An antibody Fv against an ArnR1-like winged helix protein

The surface covered by this antibody was largely polar: a loop bearing a glutamate beside an arginine, neighbouring strands presenting a tryptophan and a histidine, and parts of two helices. It belongs to an ArnR1-like winged helix-turn-helix domain-containing protein from unclassified Theionarchaea. All structures and outcomes here were predicted by computation, and none was measured.

Target sequence: MAQKRRLRILAGRVATREILETIVESERAQYKDFIGYASISSINLRLREMETCGLIEHHMSREEKREEWYTPTEAGIQFSKQLKQIDELDERISQE

Starting Fv: VH: QVQLQQSGPELVKPGASVKMSCKASGYDFTIKYIGWVKQRTGQGLEWIGEIIFKNGDTYYNEKFKDKATLTADKSSNTAYMQLSSLTSEDSAVYFCARWRAIEGQAFVYWGQGTTVTVSS VL: DIELTQSPASLSASVGETVTITCRASGNINGYLAWYQQKQGKSPQLLVYKASNLMDGVPSRFSGSGSGTQYSLKINSLQPEDFGSYYCQHAYGLFLTTFGGGTKLEIK

Structure prediction before any mutation:
Amino acid sequence: MAQKRRLRILAGRVATREILETIVESERAQYKDFIGYASISSINLRLREMETCGLIEHHMSREEKREEWYTPTEAGIQFSKQLKQIDELDERISQE
Amino acid sequence: QVQLQQSGPELVKPGASVKMSCKASGYDFTIKYIGWVKQRTGQGLEWIGEIIFKNGDTYYNEKFKDKATLTADKSSNTAYMQLSSLTSEDSAVYFCARWRAIEGQAFVYWGQGTTVTVSS
Amino acid sequence: DIELTQSPASLSASVGETVTITCRASGNINGYLAWYQQKQGKSPQLLVYKASNLMDGVPSRFSGSGSGTQYSLKINSLQPEDFGSYYCQHAYGLFLTTFGGGTKLEIK
């Protein structure tokens, strides 16, 4: 059963939903859009973890201006939706 | 089921300005963007620029930076393009369009076009 | 800025023929190339995205291919409804997009 629950683990990590939601909603996010969600080291680790899980794509232009941006995958869009549903359920439970 | 509905044709005089609209309907456009494309009769497609509804930020093809002004009204899901100092070179069909990240930023949804005719 | 050179500019072919349209980029666009069909008097319609992925509803006689700087759209067994104009487009960048010059496909 080890390694089967990568998304469950990632869902509990700092800044996961904020970063992923930002990428999904903008469809084209830049690194500066994540500043403030967590420490720089945590943001960098989350981005690497999300890319490894196939939730986002990381792009870098090697043209005259170096550009870096992030786009969602189908899996990333689905995961973001599931995270929102979990938050909605938590909200209902806490109001009882 | 995204729809982009553009305003009707415009017949205008040289030197005047014209403002056209692109109303988006379907699912959520309040945080999205609209791109604009020019096509002269019998010629190709030229990207004019885009506007982001969330904050009103605009990005222009340098060729059109002094010709086109993009604005948006978030509450009505409507984007606008104003063309200034019209000449015969501005006679064209103008499309609004929306891309998606899943399609690699290709324009998936297109308006029907607004024809602008500049005549003396 | 990346330029797209689309060829040929015009093409005449008969129903049933196979035709190929090419698009060459001045720099690597990493497969972020789209193909559009435009019928006279109509809006462009997306056929192919990310070089080789067909949009839903596009006939399988259309196929896209290519990588790096060289891309192609192939139409097998040309049908009367396939005539019109075809455009390539790239959008690999934050706010950068460019169309090719277009190919007018006429049925003989």
């Amino acid at each position: 059963m080890a390694q089967k629950r990568r998304l469950r683990i990632l869902a509990g990590r700092v800044a996961t939903r904020e970063i992923l939601e930002t990428i999904v909603e903008s469809e084209r996010a830049q690194y500066k859009d994540f500043i403030g969600y967590a420490s720089i080291s945590s943001i960098n680790l989350r981005l690497r973890e999300m890319e490894t899980c196939g939730l986002i794509e990381h792009h870098m232009s090697r043209e005259e201006k170096r550009e870096e941006w992030y786009t969602p995958t189908e899996a990333g869009i689905q995961f973001s939706k599931q995270l929102k549903q979990i938050d909605e359920l938590d909200e209902r439970i806490s109001q009882e | 089921q995204v729809q982009l509905q553009q305003s009707g044709p415009e017949l205008v005089k040289p030197g005047a300005s014209v403002k056209m609209s692109c109303k988006a309907s379907g699912y959520d456009f309040t945080i999205k963007y609209i791109g604009w494309v020019k096509q002269r009769t019998g010629q190709g497609l030229e990207w004019i620029g885009e506007i982001i509804f969330k904050n009103g930020d605009t990005y222009y093809n340098e060729k059109f930076k002094d010709k086109a002004t993009l604005t948006a009204d978030k509450s009505s899901n409507t984007a606008y393009m104003q063309l200034s100092s019209l000449t015969s070179e501005d006679s064209a069909v103008y499309f609004c369009a929306r891309w998606r990240a899943i399609e690699g930023q290709a324009f998936v949804y297109w308006g029907q076009g607004t024809t602008v005719t500049v005549s003396s | 800025d990346i330029e797209l050179t689309q060829s040929p500019a015009s093409l005449s072919a008969s129903v049933g023929e196979t035709v190929t349209i090419t698009c060459r980029a001045s720099g690597n666009i990493n497969g972020y190339l789209a193909w559009y069909q435009q019928k006279q008097g109509k809006s462009p319609q997306l056929l192919v995205y990310k070089a080789s992925n067909l949009m839903d509803g596009v006939p399988s006689r259309f196929s896209g291919s290519g990588s790096g700087t060289q891309y192609s759209l192939k139409i097998n067994s040309l049908q009367p409804e396939d005539f019109g104009s075809y455009y390539c487009q790239h959008a690999y960048g934050l706010f950068l997009t460019t169309f090719g010059g277009g190919t007018k496909l006429e049925i003989k």

Antibody residues carry H: or L: for the heavy or light chain and are numbered sequentially along each; target residues have no prefix. At the start, Glu27 formed salt bridges with H:Lys32 and H:Arg98, Arg28 paired with H:Glu50, and H:Trp99 lay against both target residues. The light chain covered the strands around His59 and Trp69. Each design was made from, and compared with, the best so far, called the reference.

The first design, H:Asp28Asn + H:Gln105Gly + L:Leu94Ile, ranked far lower than the start. H:Asp28 had no stable contact, but H:Gln105 had hydrogen-bonded to Arg28. L:Leu94 had nestled among Arg28, Gln30, Glu67 and Trp69, with backbone hydrogen bonds to Arg28 and Glu67. Glycine removed a polar side chain, and isoleucine's branching may have crowded that backbone. The complex could not be modelled reliably, so neither explanation was established.

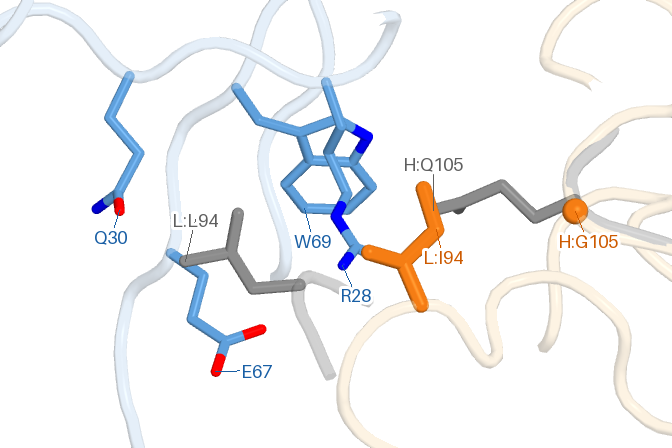
L:Leu94Ile and H:Gln105Gly overlaid on the reference pose near Arg28, Gln30, Glu67 and Trp69, with old side chains gray, new ones orange and target residues blue. Each close-up shows one of several predicted models, with close polar atoms joined by dashes; only those that persist from model to model count as bonds in the text.

H:Arg100Glu + H:Ile102Ser + L:Leu94Asn was predicted to bind much worse. In CDR-H3, H:Arg100 had grazed Glu27, and H:Ile102 had rested on Thr73, Glu74 and Ile77. The new contacts were uncertain, but placing an acid near Glu27 while making two hydrophobic contact residues polar was plausibly costly.

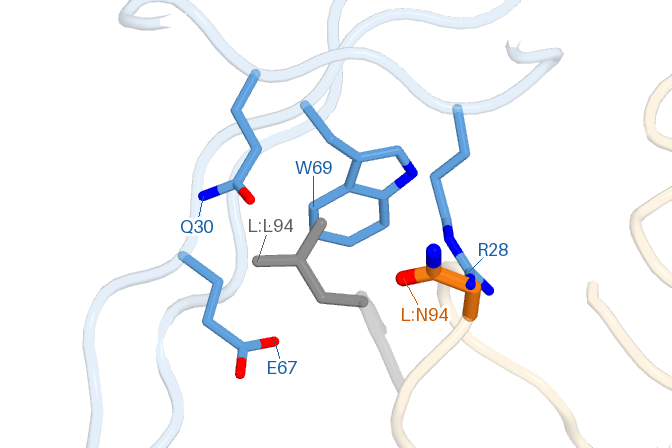
L:Leu94Asn on the reference pose, with Arg28, Gln30, Glu67 and Trp69.

With H:Trp99Gln + H:Ala101Trp + H:Gln105Thr, the design came out far behind in the prediction. It gave up the indole covering Glu27 and Arg28 and shortened a hydrogen-bonding partner of Arg28. It also added bulk at H:Ala101, which had fitted against Glu27 and Pro72 and bonded to Glu27 through its backbone. No dependable structure emerged to separate these effects.

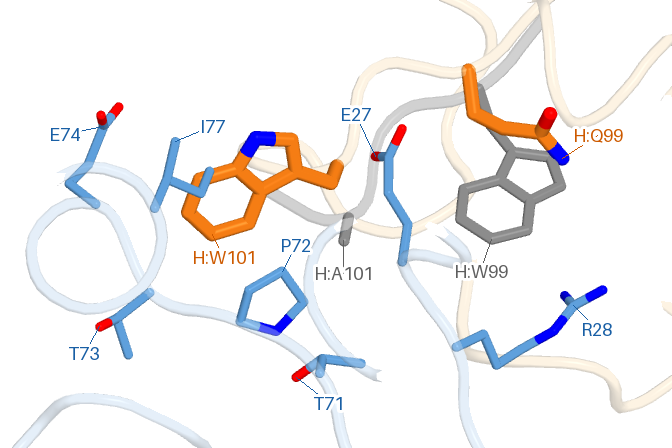
H:Ala101Trp and H:Trp99Gln on the reference pose, near Glu27, Arg28, Thr71 to Glu74 and Ile77.

H:Arg98Gly + H:Ile102Arg + L:Asn28Leu was far inferior by the score. Glycine could not supply the salt bridge from H:Arg98 to Glu27, and a long, charged side chain replaced the isoleucine beside Ile77. L:Asn28 had only brushed Glu63, so the heavy-chain mutations seemed likelier causes, although the binding mode was unresolved.

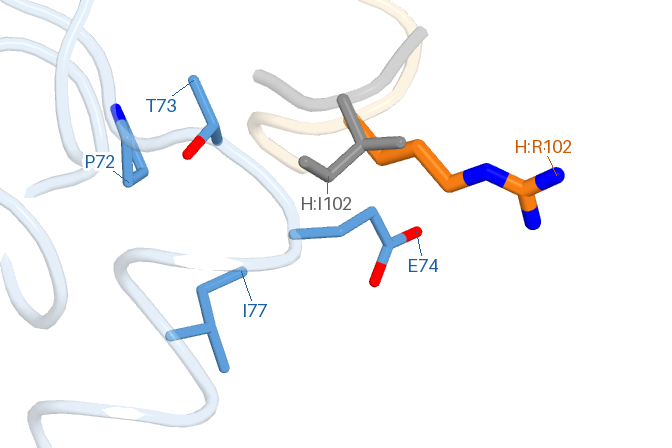
H:Ile102Arg on the reference pose, beside Pro72, Thr73, Glu74 and Ile77.

H:Ile31Tyr + H:Gln105Asp + L:Gly93Met was predicted to be strongly deleterious. H:Ile31 had made no lasting contact, while L:Gly93 had sat just within reach of Arg28, Glu67 and Trp69. Methionine might have crowded that spot, and aspartate might have lacked the reach of H:Gln105, but there was no trustworthy model in which to check.

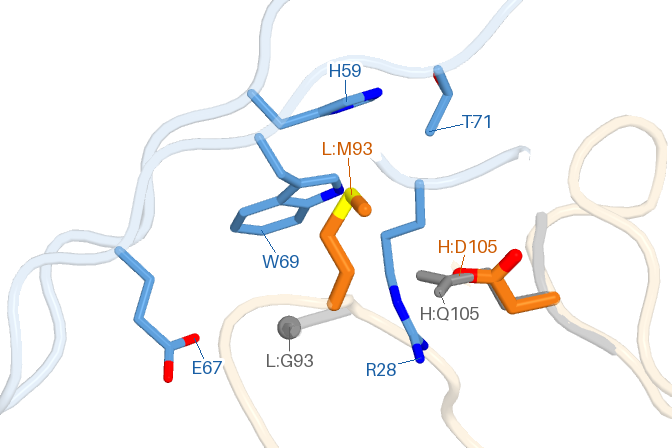
L:Gly93Met and H:Gln105Asp on the reference pose, with Arg28, His59, Glu67, Trp69 and Thr71.

The combination H:Ile31Tyr + L:Lys50Ile + L:Phe95Gln ranked far lower. It removed a positive charge from the edge of Glu57 and an aromatic ring from Arg28, and enlarged a CDR-H1 residue with no regular partner. The antibody could not be placed with confidence, leaving the cause open.

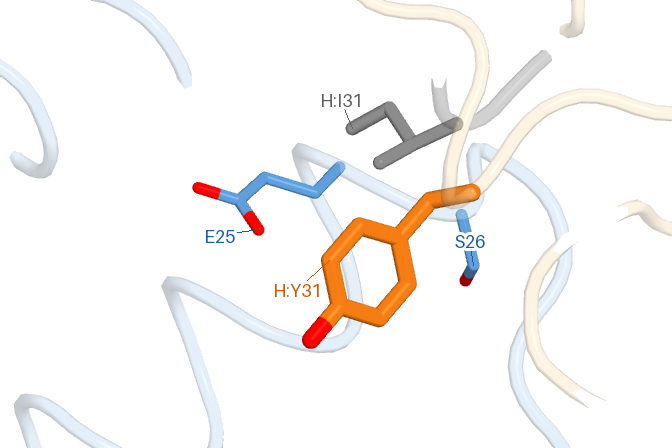
H:Ile31Tyr beside Glu25 and Ser26.

For H:Glu50Asp + H:Ala101Lys + L:Leu94Asn, predicted binding was much worse. Aspartate kept the charge that had paired with Arg28, but perhaps not the necessary length. Lysine brought bulk to the alanine's place beside Glu27, and asparagine again replaced the leucine against Trp69. Where the new side chains settled was uncertain.

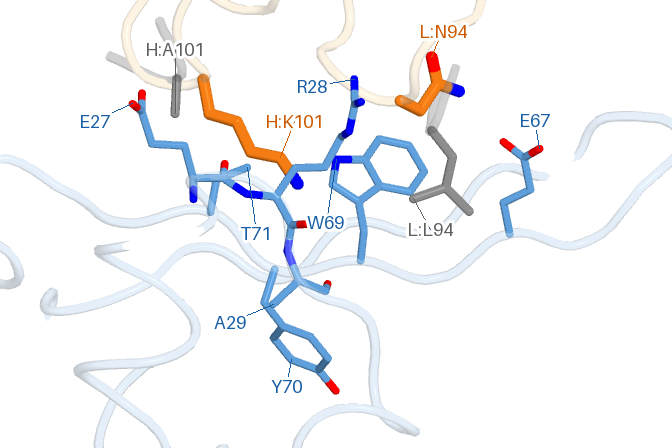
L:Leu94Asn and H:Ala101Lys on the reference pose, near Glu27 to Ala29, Glu67 and Trp69 to Thr71.

H:Ile31Pro + H:Ile102Val + H:Glu103Pro came out behind in the prediction. Valine preserved the packing against Thr73, Glu74 and Ile77 and added Pro72, while the prolines, like their predecessors, made no persistent contact. Salt bridges appeared from H:Arg100 to Glu27 and from L:Lys50 to Glu57, but H:Gln105 lost its bond to Arg28. These contacts did not readily explain the decline; the prolines may have constrained their loops unfavourably. The starting Fv remained the reference.

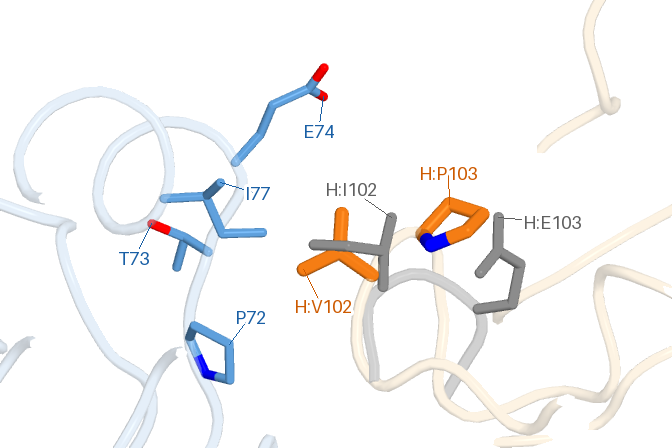
H:Ile102Val and H:Glu103Pro with Pro72, Thr73, Glu74 and Ile77.

H:Ile34Met + H:Glu103Phe + L:Tyr92Gly ranked higher and became the reference. Neither heavy-chain position engaged the target steadily, before or after. L:Tyr92 had lain against His59 and Trp69, whereas glycine only skimmed Trp69. Elsewhere, H:Arg100 gained packing and a salt bridge with Glu27, H:Gln105 moved its hydrogen bond from Arg28 to Trp69, and H:Ile102 eased away from Ile77. Removing the tyrosine may have let CDR-H3 settle differently, though no mutation could be credited alone.

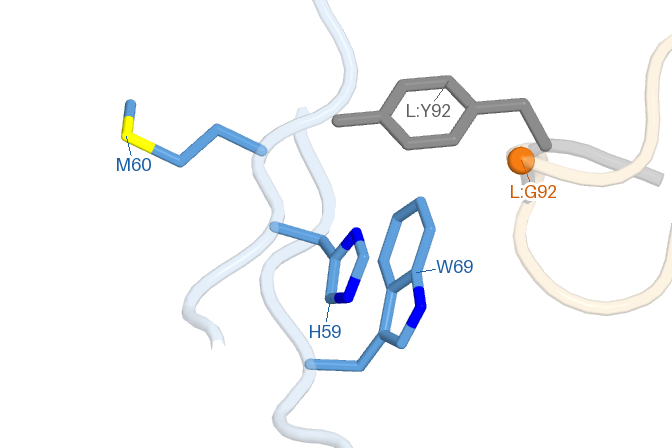
L:Tyr92Gly beside His59, Met60 and Trp69.

Adding H:Gln105Glu + L:Ala91Pro + L:Phe95Gly was predicted to be beneficial, and all three were carried forward. H:Glu105 kept the hydrogen bond to Trp69 and also leaned on Thr71. A carboxylate is a good acceptor for an indole NH, and glutamate retains the length that the earlier aspartate lacked. L:Pro91, like the alanine, had no stable contact. The packing of L:Phe95 against Arg28 disappeared, but H:Tyr33 now lay against that arginine, possibly compensating. H:Lys32 lost its packing with Glu25.

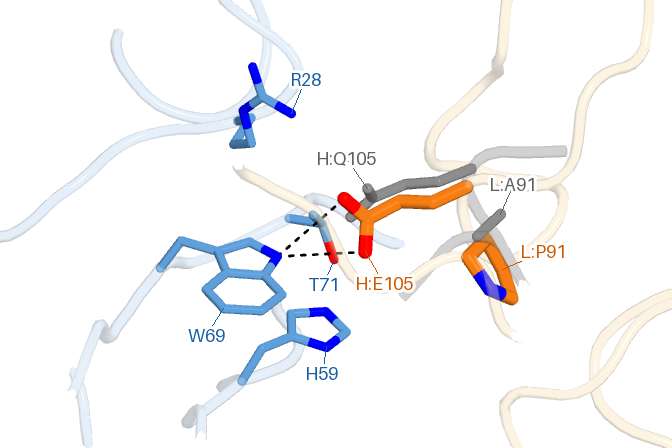
H:Gln105Glu and L:Ala91Pro with Arg28, His59, Trp69 and Thr71.

H:Trp99Gln + H:Ile102Lys + H:Glu105His fell far behind this reference in the prediction. H:Ile102 was by now only lightly engaged, but the other mutations removed the indole over Glu27 and Arg28 and the glutamate against Trp69 and Thr71. No reliable arrangement was found. Both designs containing H:Trp99Gln had fared badly, suggesting, without isolating it, a need for the ring.

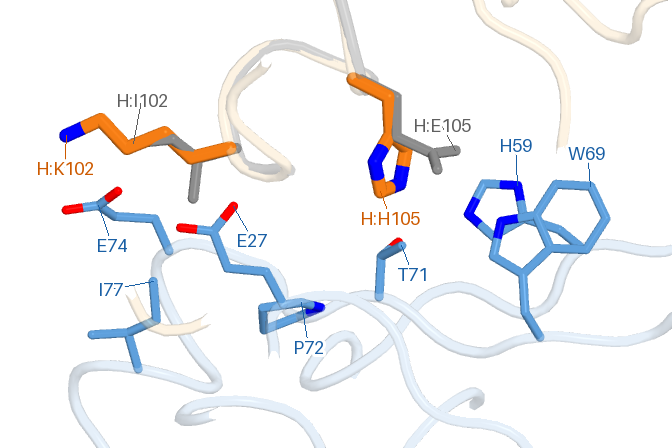
H:Glu105His and H:Ile102Lys on the reference pose, near Glu27, His59, Trp69, Thr71, Pro72, Glu74 and Ile77.

H:Ile52Val + L:Tyr32Gln + L:Leu96Pro was superior by the score and took over as the reference. In CDR-L1, the tyrosine had hydrogen-bonded to Glu57 and rested against His59; glutamine instead hydrogen-bonded to His59, whose ring is a natural partner for an amide. H:Val52 stayed at the fringe of Arg28, L:Pro96 gave up faint contacts with Ser61 and Trp69, and L:Leu94 regained packing with Gln30. The gain could have come from the new bond, a better-shaped CDR-L3, or both.

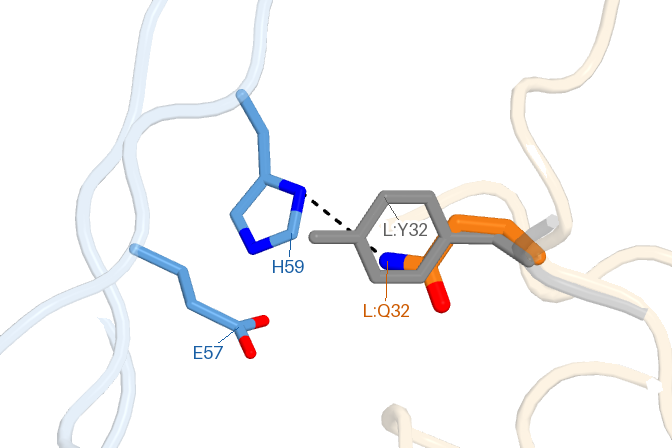
L:Tyr32Gln beside Glu57 and His59.

L:Gln32His + L:Lys50His + L:His90Glu was predicted to bind worse and was not kept. L:His32 scarcely reached His59, and the salt bridge that L:Lys50 now made with Glu57 became a hydrogen bond from histidine, which is usually uncharged. L:Glu90, at a previously unengaged position, paired with Arg62, and H:Glu105 paired with Arg28. Those gains apparently did not offset the diminished strand contacts and the lost packing of H:Tyr33 with Arg28 and H:Arg100 with Glu27.

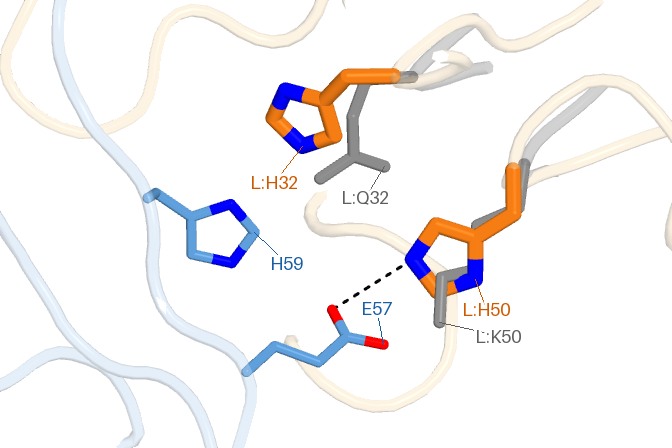
L:Gln32His and L:Lys50His with Glu57 and His59.

H:Tyr33Asn + L:His90Asn + L:Gly93Asp ranked far below the reference. H:Tyr33 had covered Arg28 and hydrogen-bonded to the backbone of Ser26 and Arg28; asparagine did neither, and H:Lys32 also lost its bond to the Glu25 backbone. L:Asn90 found no steady partner. L:Asp93 bonded to Ser61 and packed against it and Trp69, and H:Glu105 gained a salt bridge to Arg28. The loosening of CDR-H1 probably outweighed these additions.

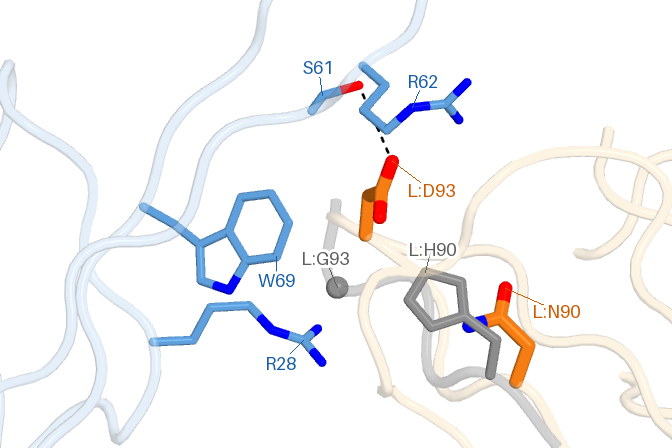
L:Gly93Asp and L:His90Asn near Arg28, Ser61, Arg62 and Trp69.

H:Lys32Asn + H:Ala101Trp + H:Ile102Trp was predicted to be highly deleterious. The lysine had bonded to the Glu25 backbone and lain along Glu25 and Ser26, whereas asparagine merely grazed Ser26. H:Trp101 extended the alanine's packing to Thr73 and Ile77 and made hydrogen bonds to Glu27 and the Pro72 backbone, while H:Trp102 met Ile77. H:Lys54, H:Asp57 and H:Tyr59 found polar partners in the target's Asp33, Lys32 and Gln30, respectively. However, H:Glu105 let go of Trp69 and Thr71, and L:Lys50 lost its salt bridge to Glu57, suggesting that the added bulk had tilted the antibody away from the strands.

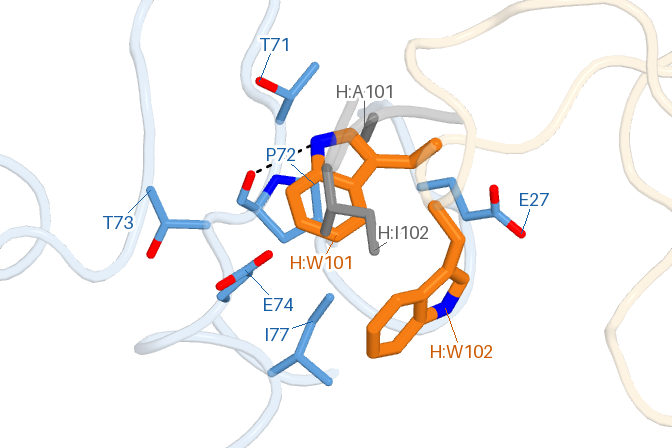
H:Ala101Trp and H:Ile102Trp with Glu27, Thr71 to Glu74 and Ile77.

The best design overall was therefore the one carrying H:Ile34Met + H:Ile52Val + H:Glu103Phe + H:Gln105Glu + L:Tyr32Gln + L:Ala91Pro + L:Tyr92Gly + L:Phe95Gly + L:Leu96Pro. It ranked far higher than the start, and its interface was predicted with confidence, although L:Asp1 lay close to the like-charged Glu63.

Final Fv: VH: QVQLQQSGPELVKPGASVKMSCKASGYDFTIKYMGWVKQRTGQGLEWIGEIVFKNGDTYYNEKFKDKATLTADKSSNTAYMQLSSLTSEDSAVYFCARWRAIFGEAFVYWGQGTTVTVSS VL: DIELTQSPASLSASVGETVTITCRASGNINGQLAWYQQKQGKSPQLLVYKASNLMDGVPSRFSGSGSGTQYSLKINSLQPEDFGSYYCQHPGGLGPTTFGGGTKLEIK

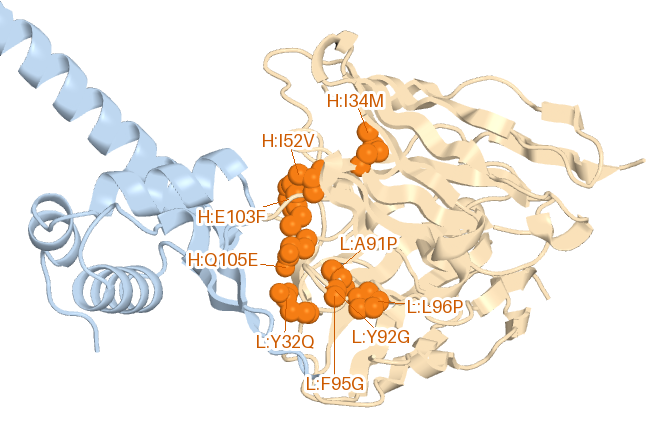
The whole final complex, with the target pale blue, the antibody pale orange and side chains that differ from the start as orange spheres.

The predictions favoured a binder built around Glu27 and Arg28: positive H:Arg98 and H:Arg100 for the glutamate, negative H:Glu50 for the arginine, and aromatic cover from H:Trp99 and H:Tyr33. That tyrosine and H:Lys32 also held the target's backbone, and a small H:Ala101 fitted against Thr71 and Pro72. On the strands, the preferred partners were long and polar, with H:Glu105 for Trp69, L:Gln32 for His59 and L:Lys50 for Glu57. CDR-L3 did best presenting a hydrophobic L:Leu94 among glycines and prolines.

Because mutations always came in groups, these individual preferences remained inferences. The predictions argued against shortening the partners of the Glu27 and Arg28 loop, replacing H:Trp99 or L:Leu94, and putting large residues at H:Ala101 and H:Ile102. Extra peripheral salt bridges did not rescue designs that gave up central contacts.